Scientist: The target is a bacterial DUF2789 domain-containing protein: MELHNHSLATLFEQLGLASSQQEIESFIHRHSNELNRASELHQADFWNVGQATFLKEAKEDDANWAEVVDQLDALLRASHH

The starting minibinder is: SEEAARDIIETARQNEFVLRVKLELIAELLEDGGLEAARREIKIYKRLRKRRAKTFERKVRLVLQ

Predicted complex (target, then binder):
Amino acid sequence: MELHNHSLATLFEQLGLASSQQEIESFIHRHSNELNRASELHQADFWNVGQATFLKEAKEDDANWAEVVDQLDALLRASHH
Amino acid sequence: SEEAARDIIETARQNEFVLRVKLELIAELLEDGGLEAARREIKIYKRLRKRRAKTFERKVRLVLQ
């Protein structure tokens, strides 16, 4: 339920990423150690330029994507626990 | 509607999770003496909290309409 979410799947599709529940879980697990504690989500090295731009603008626009982007950010950071 | 009520409940759960993770990050930075990073994250936390509250209030208003 936490990882299988219509909004998360749609976000991954917008980013050009594989978007099944298993693929989203694998992405989060793979990258959970790669997000610097002092940097924002869009600054992570594993995004391409288009992905990073989309993520930065999604948060700034206060659009429907902002909530899902916040969720992804939290999921990537929470898996260090 | 029933769908709107479920969406409100799920939004509240997601807000609690997202904000808790941010607070834990701030606590870790403070413990490590990373005061500038912590200050920056507190500022981000305040903006995040306002954005999530605004969206939540809007959803509730639509249901009570």

All structures and binding effects here are model predictions, and experiments might show something different.

Do the binder edits E41Y and R51A disrupt association with the target?

Colleague: Yes, association is predicted to suffer. Both edits remove charges from the binder's second helix. Neither the start nor the mutant has a reliable placement on the target, so contacts cannot explain the loss. The start remains the parent sequence.

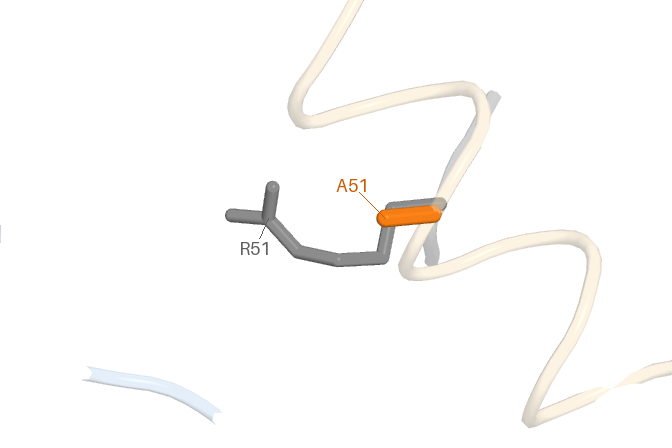
R51A, with the old binder overlaid on the new pose, the old side chain gray and the new orange; target residues, blue in close-ups, are too distant to appear. Each close-up shows one of several predicted models, with close polar atoms joined by dashes; the text counts only contacts that most of the models share.

Scientist: Suppose I say F17E would impair recognition of the target. True?

Colleague: True, predicted recognition is impaired. An aromatic ring in the binder's first helix becomes a carboxylate, but the pose is too uncertain to assign partners to either.

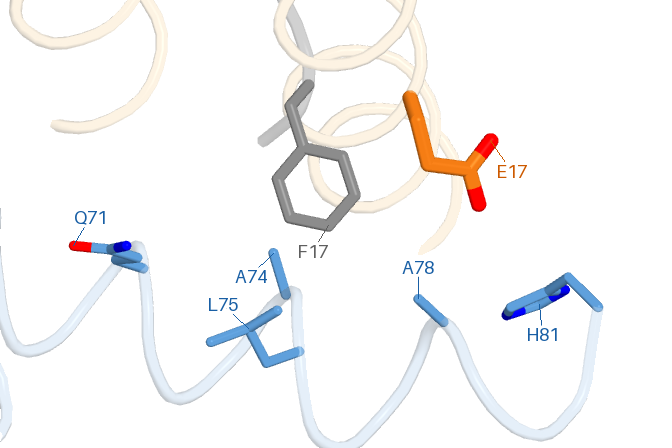
F17E beside target Q71, A74, L75, A78 and H81.

Scientist: If we make R51I and K59A, do we lose affinity?

Colleague: Yes, computed affinity falls. The binder's second helix trades positive charges for nonpolar groups. The docking stays unresolved, and neither edit can be singled out.

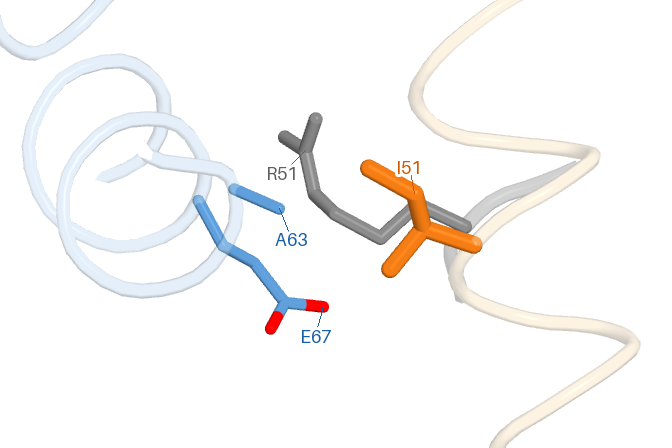
R51I near target A63 and E67, with the old binder overlaid on the new pose.

Scientist: How does D32Q with R51Q compare with the parent sequence?

Colleague: It probably underperforms it. Each helix exchanges a charge for a neutral amide, still without a dependable pose. Binder R51 may be worth keeping, though every replacement so far comes with another edit.

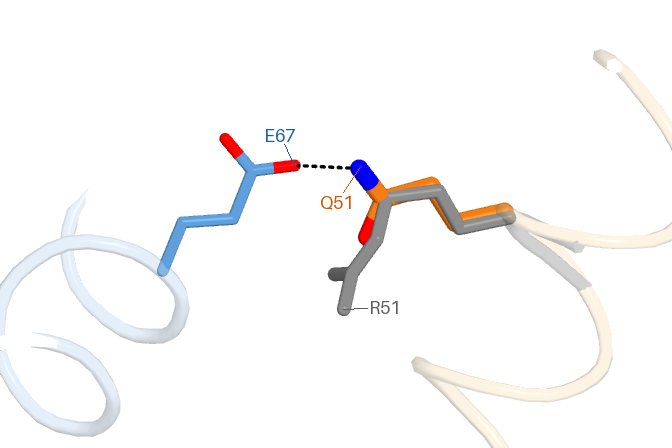
R51Q near target E67, with the old binder overlaid on the new pose.

Scientist: Does F17Q disrupt association?

Colleague: Yes, modelled association weakens. There are no trustworthy contacts to read, but since neutral glutamine also does worse, losing the ring may matter apart from any added charge.

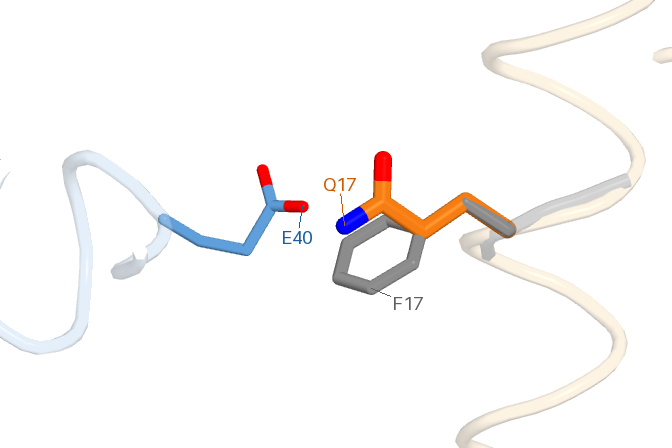
F17Q near target E40, with the old binder overlaid on the new pose.

Scientist: V18E with K54E would impair recognition. True?

Colleague: True, according to the prediction. Glutamates replace a hydrophobic residue in the first helix and a positive one in the second. The binding mode remains unclear, as does the cause, and the start is still the parent sequence.

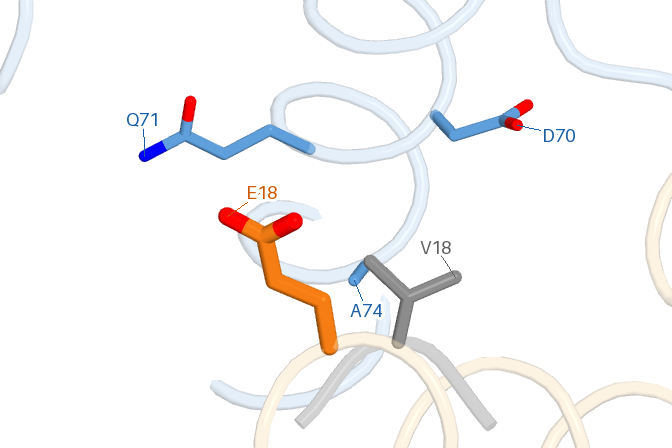
V18E beside target D70, Q71 and A74.

Scientist: If we make G34N, do we lose affinity?

Colleague: No, we gain a great deal of predicted affinity, and this mutant becomes the parent sequence. With glycine in the loop between the helices, the binder's placement is uncertain; with asparagine it is well defined. Binder N34 only grazes target A38, which hardly explains so large a gain. Asparagine is less flexible than glycine and suits turns, so it may help hold the helices in position.

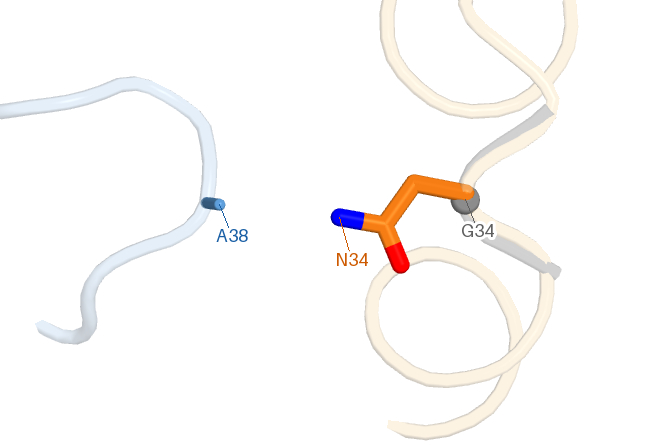
G34N near target A38, with the old binder overlaid on the new pose.

Scientist: Evaluate Q14I against that parent sequence.

Colleague: It probably outperforms it, and the edit is carried forward with G34N. Both side chains rest against target Q71 from the first helix. The partner is unchanged, so the reason is uncertain, but isoleucine may offer a firmer nonpolar surface that costs less to take out of water.

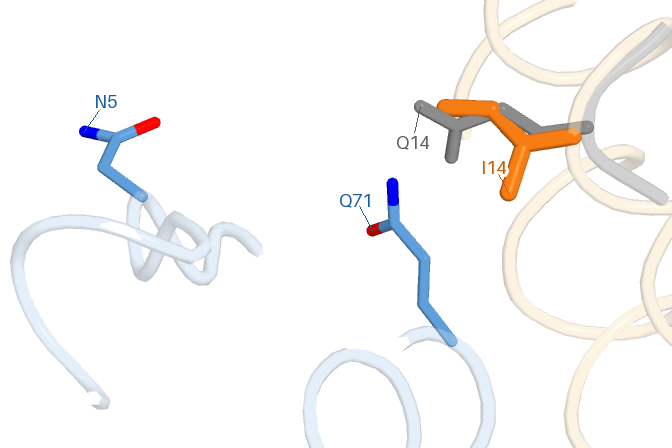
Q14I beside target N5 and Q71.

Scientist: Does L25R disrupt the binder's association?

Colleague: Yes, severely, in the prediction. L25, in the first helix, lies against target R37 and R77. The new arginine still touches target R37 and hydrogen-bonds to its backbone, but brings positive charges together. The pose shifts: binder E28 and L29 lose their packing with target R37, and binder K22 loses its salt bridge to target D73. Repulsion plausibly outweighs the new bond.

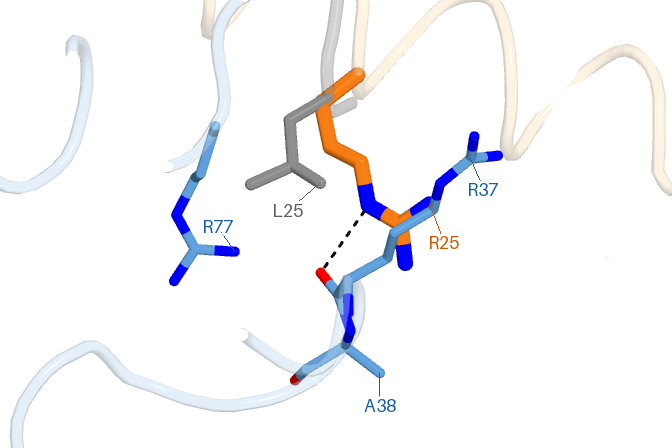
L25R among target R37, A38 and R77.

Scientist: E24L with L29P would impair recognition. Is that true?

Colleague: True, recognition is expected to worsen. Binder position 24 has no lasting target contact either way, while proline gives up the contact of L29 with target R37 and may distort the first helix. The binder moves, bringing its T11 and I14 onto target E67, but its L25 and E28 packing and D32 salt bridge with target R37 are lost. Proline is the likelier cause, though it is not tested alone.

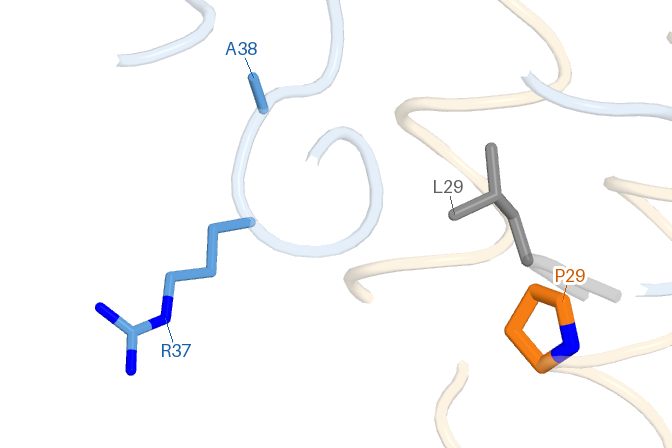
L29P beside target R37 and A38.

Scientist: Do we lose affinity with F17L?

Colleague: Yes, predicted affinity falls sharply. In the parent sequence, the F17 ring covers a nonpolar patch formed by target A74, L75 and A78. With leucine, the binder no longer has a reliable pose. Hydrophobicity alone seems insufficient; the small alanines may leave room that a broad ring fills better.

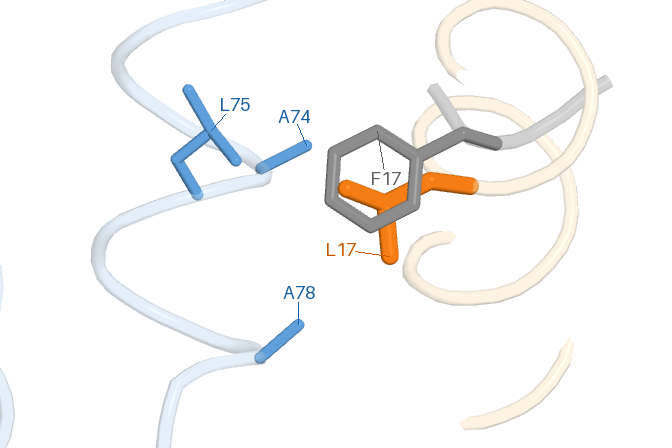
F17L beside target A74, L75 and A78.

Scientist: How does K22R with R52F measure up to the parent sequence?

Colleague: It probably underperforms it. At position 22 in the first helix, arginine keeps lysine's salt bridge to target D73 and its proximity to positive target R77. In the second helix, R52 forms a salt bridge with target D70, lies against target E67 and hydrogen-bonds to that residue's backbone; phenylalanine keeps none of this. Binder R40 also loses its salt bridge to target E40, and binder T55 its packing with target E67. That points toward R52F without isolating it.

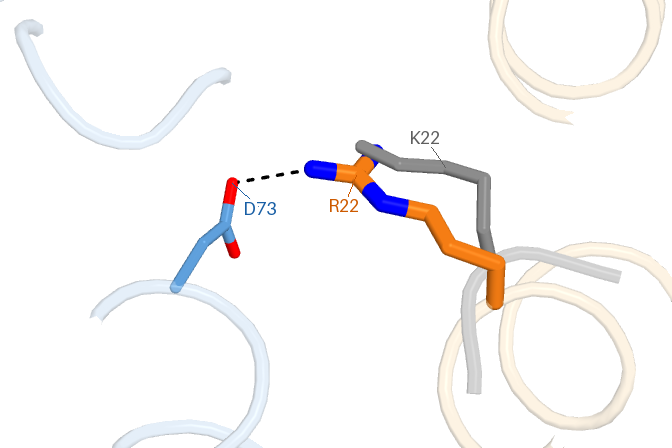
K22R beside target D73.

Scientist: Do D32N and A37Y disrupt association?

Colleague: Yes, modelled association is strongly disrupted. Neutral asparagine cannot keep the salt bridge from first-helix D32 to target R37. In the second helix, tyrosine touches target A38 as alanine does, but is much bulkier. Packing also disappears between binder L29 and target R37, and between binder R40 and target E40. Lost charge, crowding or both could be responsible.

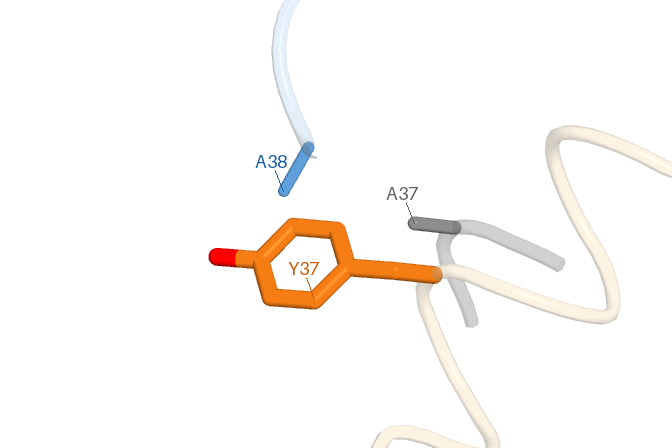
A37Y beside target A38.

Scientist: F17H would impair recognition. True?

Colleague: True, predicted recognition is far poorer. The fit against target A74, L75 and A78 gives way to an uncertain pose. Histidine is aromatic but smaller and more polar, so this patch appears to need both the size and the nonpolar character of phenylalanine.

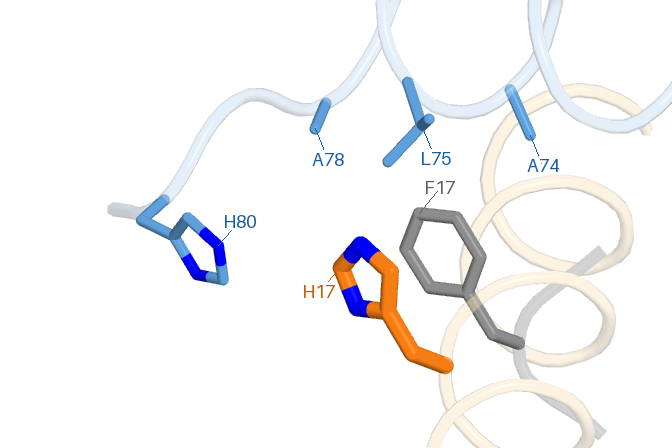
F17H beside target A74, L75, A78 and H80.

Scientist: If we make T55Y, do we lose affinity?

Colleague: Yes, computed affinity drops steeply. T55, in the second helix, touches and hydrogen-bonds to target E67. Tyrosine keeps the packing but bonds to target N5 instead. Binder A37 and R51 lose their packing with target A38 and E67 respectively, and the salt bridge from binder R40 to target E40 breaks. The larger ring may keep this helix from seating closely.

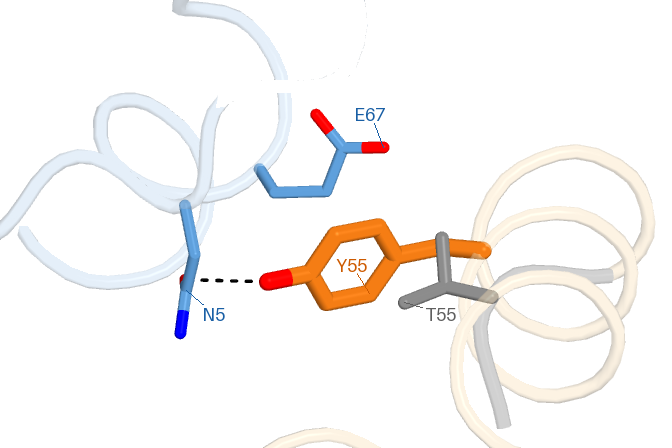
T55Y beside target N5 and E67.

Scientist: Evaluate V21I with R52L against the parent sequence.

Colleague: It probably underperforms by a wide margin. First-helix V21 sits against target A74 and R77, and binder R52 engages target E67 and D70, whereas the mutant cannot be placed with confidence. Isoleucine may crowd a snug site, and leucine cannot supply arginine's polar bonds, but their effects cannot be separated.

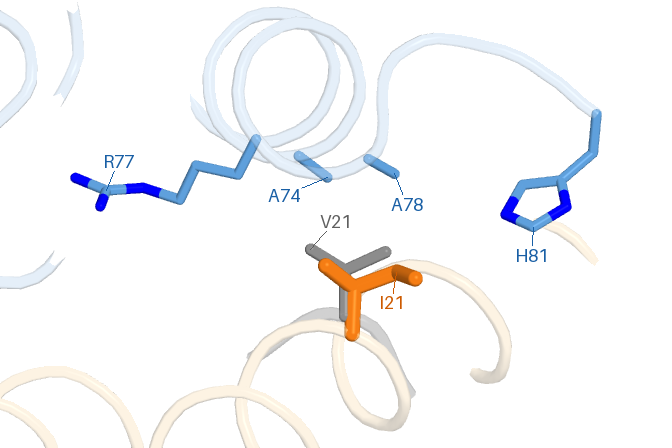
V21I beside target A74, R77, A78 and H81.

Scientist: Do I44D and L48S disrupt association?

Colleague: No, association is predicted to improve, and both second-helix edits join the parent sequence. Binder I44 only brushes target E40, whereas D44 forms a salt bridge with target K59, despite lying near negative target D70. Binder L48 leans on target D70, whereas S48 hydrogen-bonds to it. Binder K22 switches its salt bridge from target D73 to D70, leaving the positive charge of target R77 but nearing that of K59, and binder A37 comes off target A38. Polar groups seem to suit this charged patch, though neither edit can take the credit alone.

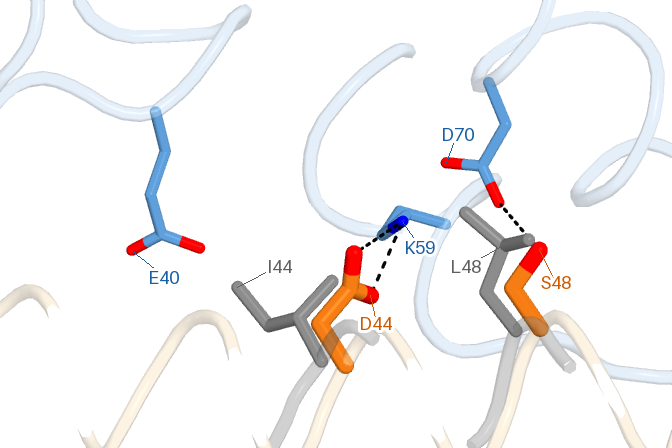
I44D and L48S beside target E40, K59 and D70.

Scientist: F17V with L29F would impair recognition. True?

Colleague: True, and the predicted loss is large. Valine scarcely reaches target A74 and gives up the ring's contacts with target L75 and A78. Binder F29 keeps leucine's contact with target R37 and adds A38, and binder V21 gains packing with target R77, but the salt bridge from binder D32 to target R37 goes. The result fits the other F17 replacements, although L29F may contribute.

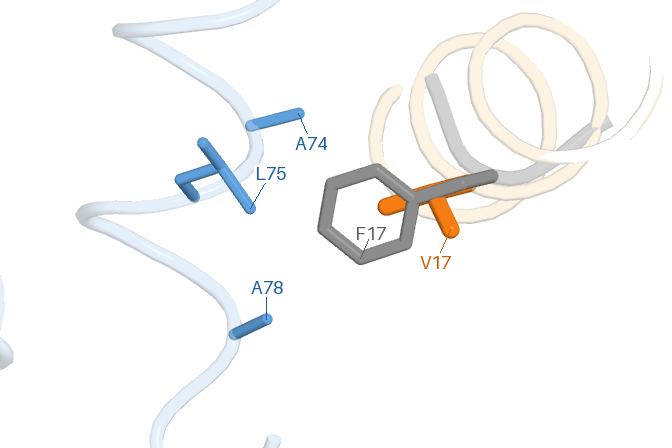
F17V beside target A74, L75 and A78.

Scientist: Which design ranks best overall?

Colleague: The one carrying Q14I, G34N, I44D and L48S, predicted to bind far better than the start: SEEAARDIIETARINEFVLRVKLELIAELLEDGNLEAARREIKDYKRSRKRRAKTFERKVRLVLQ

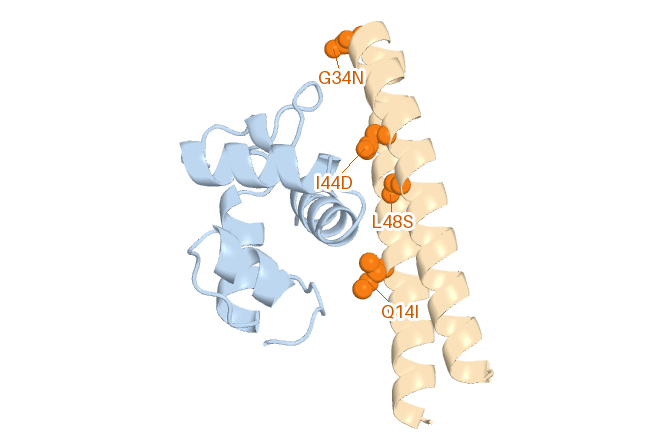
The final complex, with the target pale blue, the binder pale orange and side chains that differ from the start as orange spheres.

Scientist: What does this target want from a binder?

Colleague: The predictions favor a largely nonpolar face on the first helix, above all phenylalanine at 17 against target A74, L75 and A78. Around it, binder I14, V18 and V21 cover target D70, Q71 and A74, while binder K22 pairs with target D70. Target R37 is best met by nonpolar packing from binder L25 and L29 and negative charge from binder E28 and D32. In the binder's loop, asparagine is favored over glycine at 34.

On the second helix they favor polar side chains: aspartate at 44 for target K59, serine at 48 for target D70 and compact threonine at 55 for target E67. Binder R40 reaches target A38 and E40, binder R47 the backbone of target E60, and binder R51 and R52 target E67.

They disfavor smaller or more polar residues at binder position 17, arginine at 25 and tyrosine at 55. With less certainty, because those edits come in pairs, they also argue against proline at 29 and against giving up binder D32, R51 or R52.